Designing a minibinder against an anti-sigma factor antagonist

The target is an anti-sigma factor antagonist from Chloroflexota.

Target sequence: MMNIDVEHPQSGQVVVRPHGRVDADSAQDLKEKLHEIAQTGAEYVVVDLKSVDFIDSSGLSALVSGLKALRKHGGVLNLSQPQTQALTALRLTMLDRVFPIFLSVEEALNEGDLLKP

Starting binder sequence: DDEIKELIEEMEKLKEKLEDEGLDEDDKIEIILEIALIGIPAFDLFTNNGGKKKDAIKVLKLFVKARNYIVEYIIEELEEEEEEEEDDDDN

Predicted starting complex, target first:
């Protein structure tokens, strides 16, 4: 079972902080959390990867599934602070072209807020 | 040499799984992403260890197919959803 911290800094903003590995054993937990958040109508969601030391195809698929769920409700999903392994995985799969990636959670929230009306 | 063959076999096995019509969208995306994650390390392993050109070409072809699928499937699906909304608004 994966530890996922969820914060609501302001109305419509959600920060999701998974910890450890996001792989076949844990990716479902992240996927379900993102789908729950999408159902609330969250507009600006950031998945903070600072504490993620490994992500594979299962974890990346969970992020894509979450993005699709959020886009149905007009929301956006940004990423922040990927470690080297996660950044490499995002670049190898071209998902760095799909998900905006930021060096801090604050920047990820600010850019999402500015891009939404 | 044996490492390269194992990686090629793994990529081809994953490609065969994509042809299973029983897969849902999330499973298809996961397999495509796995193929892409394997391809660059396999290509680096081959080129750094002096492998044969035909093996390098085979690895590159499999990797390019995975990347093209990602582009067509994930990106175009997202653009398709925007296009449908835009058509309703514009017309």
């Amino acid at each position: 079972m994966m530890n996922i911290d969820v914060e609501h800094p302001q109305s419509g903003q959600v920060v999701v902080r998974p910890h450890g590995r996001v792989d076949a054993d844990s990716a479902q937990d992240l996927k379900e959390k993102l789908h729950e958040i999408a159902q609330t109508g969250a507009e600006y969601v950031v998945v903070d990867l600072k504490s993620v030391d490994f992500i594979d195809s299962s974890g990346l698929s969970a992020l894509v599934s979450g993005l699709k769920a959020l886009r149905k409700h007009g929301g956006v999903l940004n990423l922040s602070q990927p470690q080297t392994q996660a950044l490499t995985a995002l670049r190898l799969t071209m998902l760095d072209r799909v998900f905006p990636i930021f060096l801090s959670v604050e920047e990820a929230l600010n850019e999402g807020d500015l891009l939404k009306p | 040499d044996d490492e390269i063959k194992e990686l090629i076999e793994e990529m081809e096995k994953l490609k065969e799984k994509l042809e299973d019509e029983g897969l849902d969208e999330d499973d298809k995306i996961e397999i495509i992403l796995e193929i892409a994650l394997i391809g660059i390390p396999a290509f680096d392993l081959f080129t750094n260890n002096g492998g044969k050109k035909k093996d390098a070409i085979k690895v590159l072809k499999l990797f390019v197919k995975a990347r093209n699928y990602i582009v067509e499937y994930i990106i175009e699906e997202l653009e398709e959803e925007e296009e449908e909304e835009e058509d309703d608004d514009d017309n």

All structures and outcomes here come from comparing computed predictions, not from measurement.

Problem: Our first reference is the starting binder, whose Leu78, in helix 3, rests against the target's Leu67 and Arg71. Does Leu78 to Tyr give the target a stronger partner?

Solution: No, a roughly equivalent one is predicted, so the reference stays. The ring keeps target Leu67 and exchanges Arg71 for Lys68, apparently an even trade.

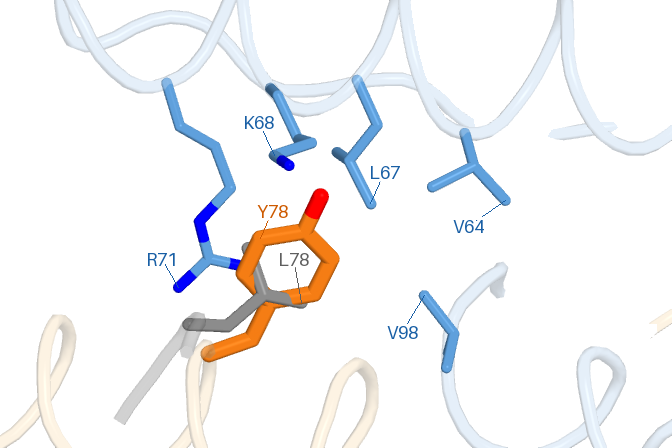
Leu78 to Tyr, with the old side chain gray, the new one orange, and target residues, including Leu67, Lys68 and Arg71, blue. Dashes in these pictures mark polar contacts in a single prediction; the text follows the consensus of the predictions, so the two can differ.

Problem: In binder helix 3, Ile70 meets target Thr93, while Ile74 grazes target Val64, Leu95 and Val98. Is Ile70 to Asn with Ile74 to Phe bad news for binding?

Solution: Yes, the prediction is bad news, with no reliable placement of the binder. Added polarity or bulk may disturb this largely nonpolar contact.

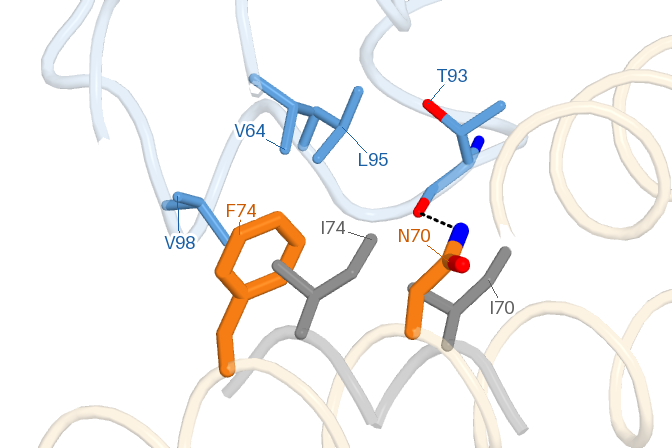
Ile70 to Asn and Ile74 to Phe, beside target Val64, Thr93, Leu95 and Val98.

Problem: On the same helix, Arg67 lies against target Met94, and Glu77 forms a salt bridge with target Lys68. What are Arg67 to Gln and Glu77 to Thr together likely to do to binding?

Solution: Likely nothing. Gln67 keeps target Met94 and hydrogen-bonds to the backbone of target Leu92, while Thr77 loses the bridge. Target Arg71 leaves binder Leu78 and Glu82 for Glu81. Gains and losses may cancel.

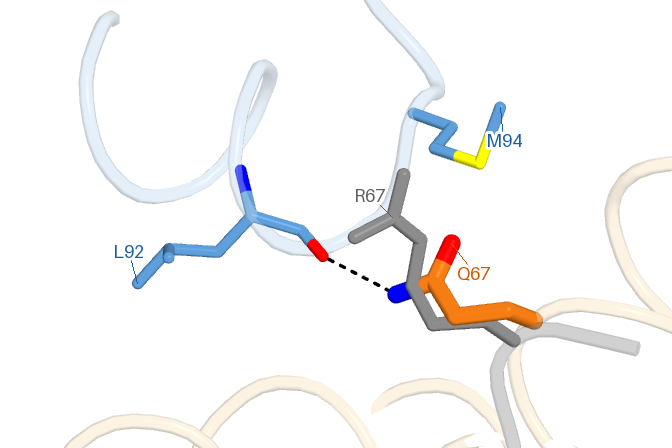
Arg67 to Gln, beside target Leu92 and Met94.

Problem: Binder Leu37, in helix 2, nestles among target Asp56, Ser57, Ala89, Leu92 and Thr93, and binder loop residue Glu82 pairs with target Arg71. With Leu37 to Phe and Glu82 to Gln, does the variant bind less or more avidly?

Solution: Less avidly, by prediction, and its position becomes uncertain. The site may fit leucine too closely to accept a ring, though the lost charge could also matter.

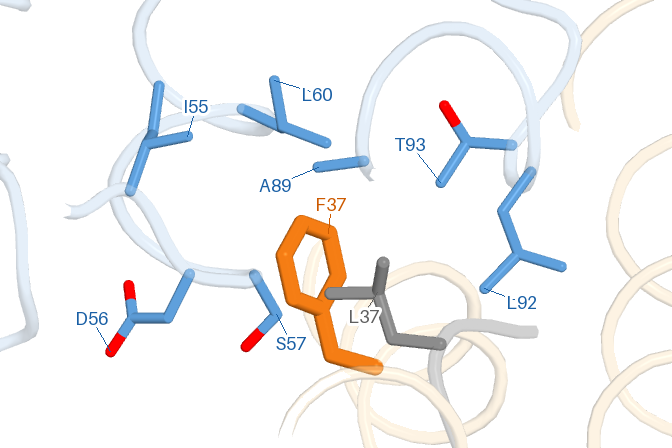
Leu37 to Phe, among target residues including Ser57, Ala89, Leu92 and Thr93.

Problem: Binder Ile40, in helix 2, leans on target Leu92, and binder Glu82 still bridges to target Arg71. Would you keep or drop Ile40 to Gly with Glu82 to Asp?

Solution: Keep it; predicted binding improves, and this becomes the reference. Gly40 only brushes target Leu92, and Asp82 has no lasting partner, so the contacts do not explain the gain.

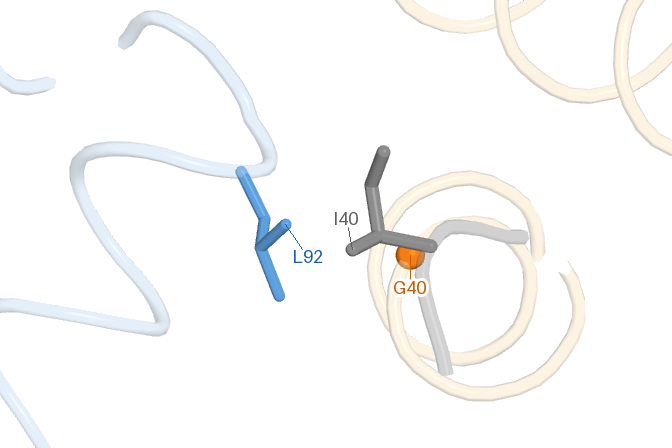
Ile40 to Gly, beside target Leu92.

Problem: Binder Pro41, in helix 2, skims target Leu92, while binder loop residue Glu86 makes no steady contact. Suppose we make Pro41 to Lys and Glu86 to Asp. Is that an upgrade?

Solution: Yes, a predicted upgrade, and our new reference. Neither new residue holds the target, but binder Glu34, Ile74 and Ile75 now meet target Ser57, Leu95 and Val98, respectively. Proline disrupts helices, so its removal may let the binder settle better.

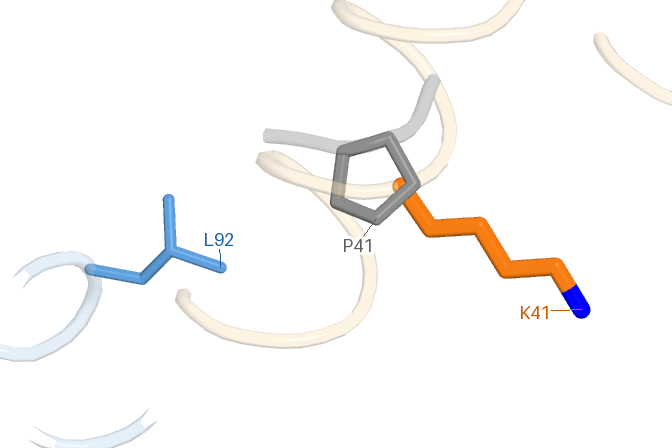
Pro41 to Lys, beside target Leu92.

Problem: Binder Glu34, in helix 2, touches target Ser57, and the pocket around binder Leu37 now includes target Leu60. Does Glu34 to Phe with Leu37 to Glu make a stronger partner?

Solution: No, a far weaker one is predicted, without a dependable arrangement. Burying a charge among the target's leucines is a plausible cause, though the phenylalanine may contribute.

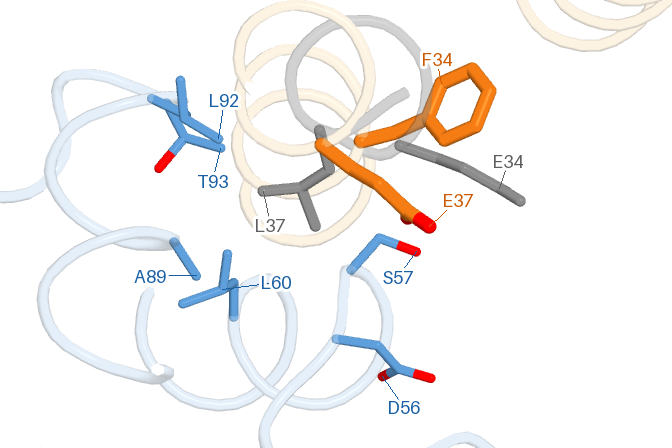
Glu34 to Phe and Leu37 to Glu, overlaid on the reference pose near target Ser57, Leu60 and Leu92.

Problem: Binder Glu77 and, in the following loop, Glu81 now scarcely reach target Lys68 and Arg71, respectively. Is Glu77 to His with Glu81 to Gln bad news?

Solution: Yes, very bad news for predicted binding, and no convincing complex emerges. These acids may jointly attract the target's basic patch from a distance, although losing Glu77 is tolerated in the earlier threonine variant.

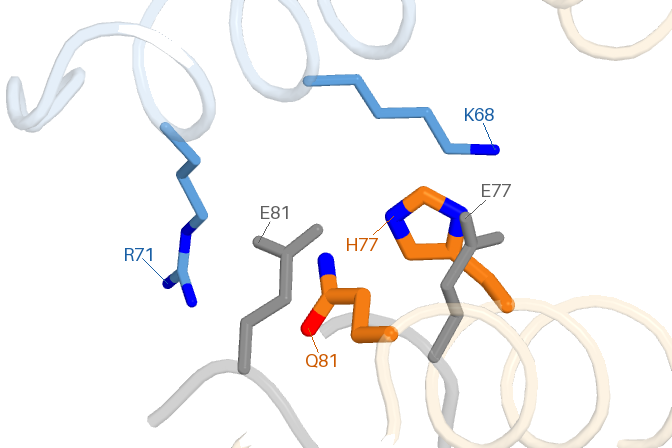
Glu77 to His and Glu81 to Gln, overlaid on the reference pose near target Lys68 and Arg71.

Problem: Binder Glu34 sits against target Ser57. What is Glu34 to Lys likely to do to binding?

Solution: Likely nothing. Lysine touches the same serine, suggesting that this contact does not depend on charge. Elsewhere, binder Arg67 comes near the similarly charged target Arg97.

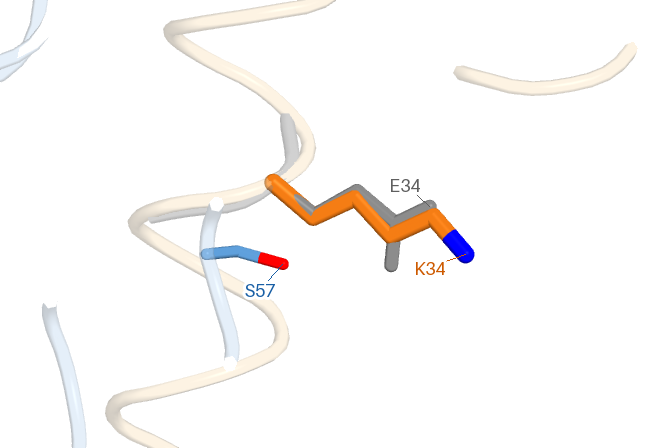
Glu34 to Lys, beside target Ser57.

Problem: In binder helix 2, Ile29 contacts target Val64, and Leu37 fills its pocket. With Ile29 to Tyr and Leu37 to Met, does the variant bind less or more avidly?

Solution: Far less avidly, the prediction says, and it cannot be placed with confidence. Tyrosine may crowd the interface, or flexible methionine may fit less snugly than branched leucine.

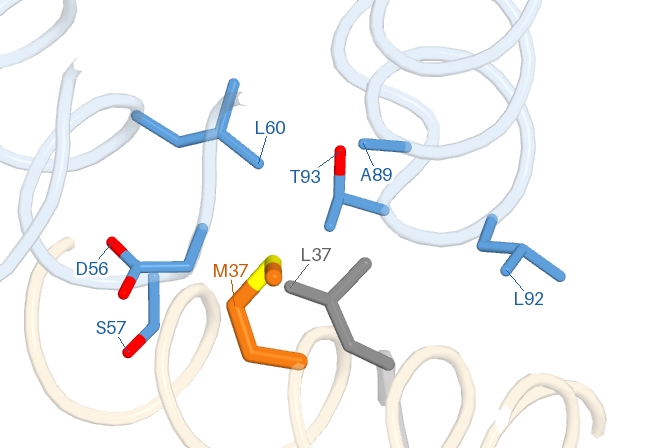
Leu37 to Met, among target residues including Leu60, Ala89, Leu92 and Thr93.

Problem: Binder Ala36, in helix 2, abuts target Thr93, while binder Ile75, in helix 3, covers target Met94 and Val98. Would you keep or drop Ala36 to Asn with Ile75 to Val?

Solution: Drop it; predicted binding suffers greatly, leaving the new contacts unclear. Perhaps the larger, polar asparagine lacks room, but its effect cannot be separated from the valine's.

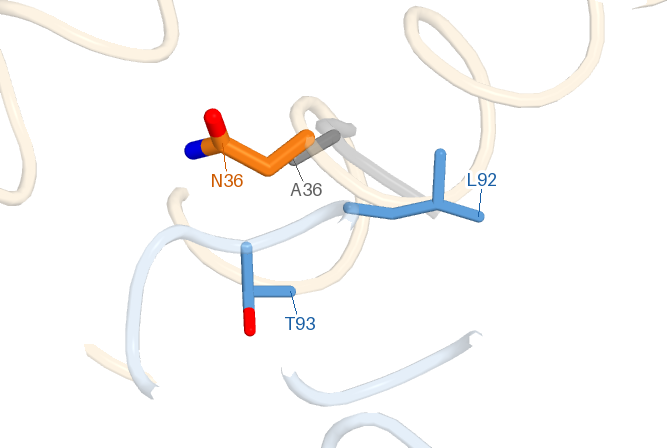
Ala36 to Asn, beside target Leu92 and Thr93.

Problem: Binder Glu30, in helix 2, lies across target Ser57, Ser58 and Ser61, hydrogen-bonding to Ser58. Binder Arg67 touches target Met94 and now bonds to the target backbone at Arg91 and Leu92. Would Glu30 to Ser with Arg67 to Ala be an upgrade?

Solution: No, a large predicted downgrade. Ser30 hardly reaches the serines, Ala67 retains only target Met94, and binder Leu37, Ile74 and Leu78 also lose contacts. Both replacements seem too short to supply the hydrogen bonds.

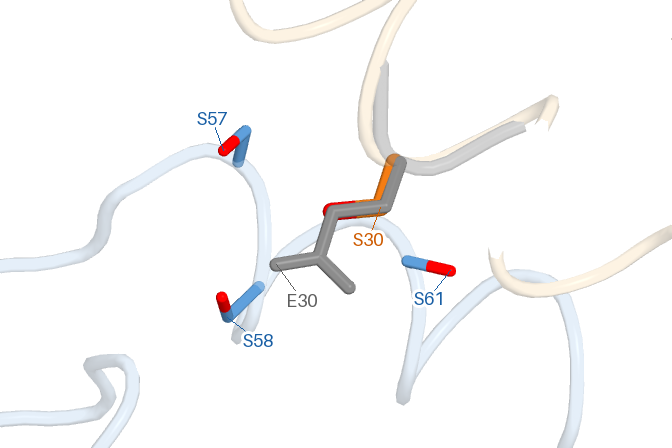
Glu30 to Ser, beside target Ser57, Ser58 and Ser61.

Problem: The reference still has Arg67, with those backbone bonds and its contact with target Met94. Does Arg67 to Gln alone give the target a stronger partner?

Solution: Yes, a stronger one is predicted, and it becomes the reference. Gln67 releases target Arg91 but keeps Met94 and the bond to Leu92. Unlike alanine, glutamine preserves hydrogen bonding while shedding a charge that target Arg91 and Arg97 may repel. Its earlier neutral result involves another background and an accompanying substitution.

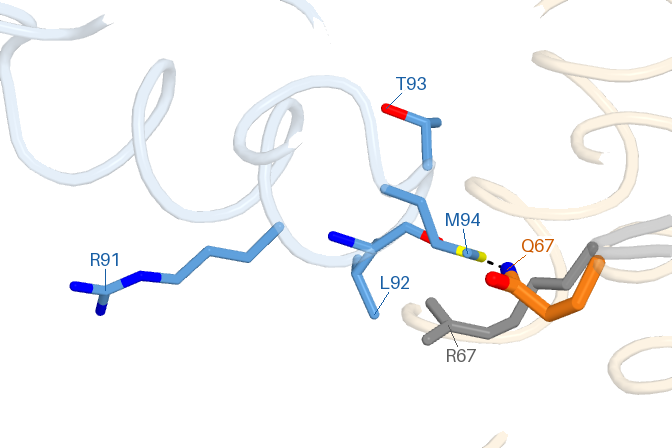
Arg67 to Gln, beside target Arg91, Leu92, Thr93 and Met94.

Problem: In binder helix 2, Asp26 has a salt bridge to target Lys31 and a backbone hydrogen bond to target Ser61, while Leu37 occupies its pocket. Is Asp26 to Glu with Leu37 to Val bad news?

Solution: Yes, modelled binding weakens. Glu26 keeps the bridge and bonds to target Ser65, but Val37 only grazes target Leu60, Leu92 and Thr93. An underfilled pocket seems the likelier cause.

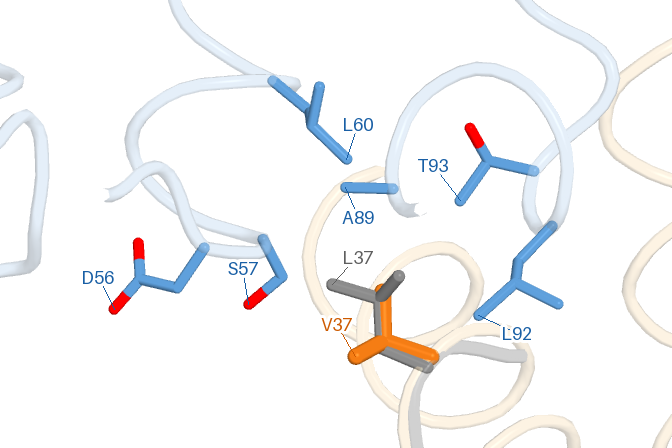
Leu37 to Val, among target residues including Leu60, Leu92 and Thr93.

Problem: Binder Glu34 touches target Ser57, and binder Ile75 touches target Val98. What are Glu34 to Asp and Ile75 to Thr likely to do to binding?

Solution: Likely nothing. Asp34 keeps the serine, while Thr75 disengages and binder Ile74 moves from target Leu95 to Val64. A salt bridge from binder Asp82 to target Arg71 also goes, but a new hydrogen bond from binder Tyr73 to target Lys68 may compensate.

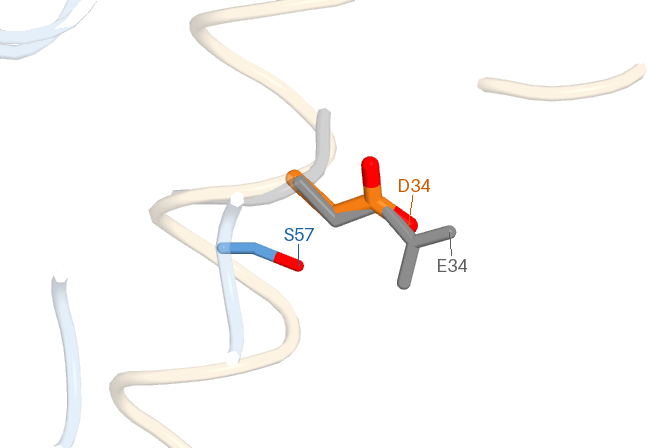
Glu34 to Asp, beside target Ser57.

Problem: Binder Glu30 spans the target's serines, and Leu33, a helical turn away, contacts target Ser57, Leu60, Ser61, Thr93 and Leu95. With Glu30 to His and Leu33 to Phe, does the variant bind less or more avidly?

Solution: More avidly, by prediction, so it becomes the reference. His30 hydrogen-bonds to target Ser57 and Ser58, including the latter's backbone. Phe33 keeps leucine's contacts and adds target Val64, while binder Asp26 switches from target Lys31 to Lys68. Richer hydrogen bonding, fuller packing or both may be responsible.

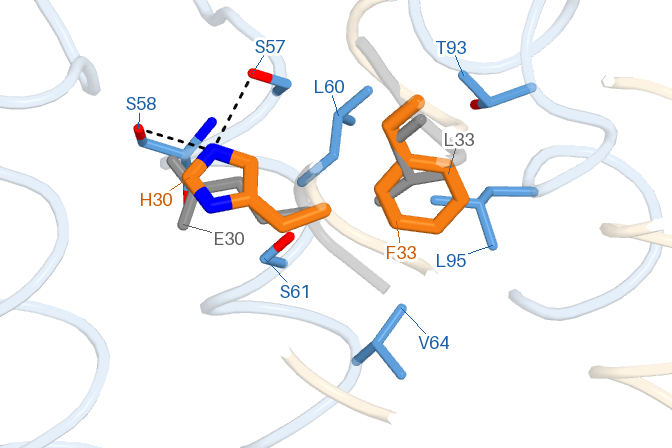
Glu30 to His and Leu33 to Phe, near target residues including Ser57, Ser58, Leu60 and Val64.

This variant is the best overall, with a confidently modelled interface and far better predicted binding than the start. It carries Glu30 to His, Leu33 to Phe, Ile40 to Gly, Pro41 to Lys, Arg67 to Gln, Glu82 to Asp and Glu86 to Asp.

Final binder sequence: DDEIKELIEEMEKLKEKLEDEGLDEDDKIHIIFEIALIGGKAFDLFTNNGGKKKDAIKVLKLFVKAQNYIVEYIIEELEEEDEEEDDDDDN

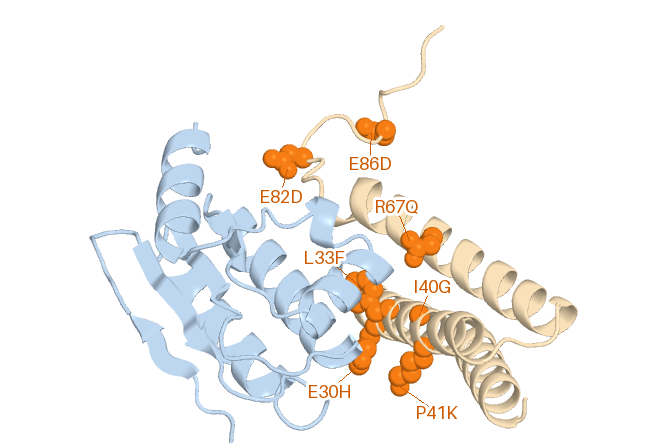
The final complex, with the target pale blue, the binder pale orange and the changed side chains as orange spheres.

What does this target want from a binder? The predictions favor a nonpolar center, with binder Phe33 and Leu37 covering the surface around target Leu60, Leu92, Thr93 and Leu95. Binder Ile70, Val71, Tyr73, Ile74 and Leu78 extend that packing over target Met94, Val64 and Val98. At the edges they favor hydrogen bonders with enough reach: histidine at binder position 30, tested only alongside Phe33, and neutral glutamine at 67, the only gain isolated to one substitution, though it retains just its Met94 packing in the final complex. Binder position 34 accepts either charge.

The predictions discourage replacing binder Leu37, shortening positions 30 and 67 together, putting asparagine at 36 or 70, and neutralizing both Glu77 and Glu81. Each warning rests on paired substitutions, but the case for Leu37 is the most consistent, since every variant lacking it fares worse.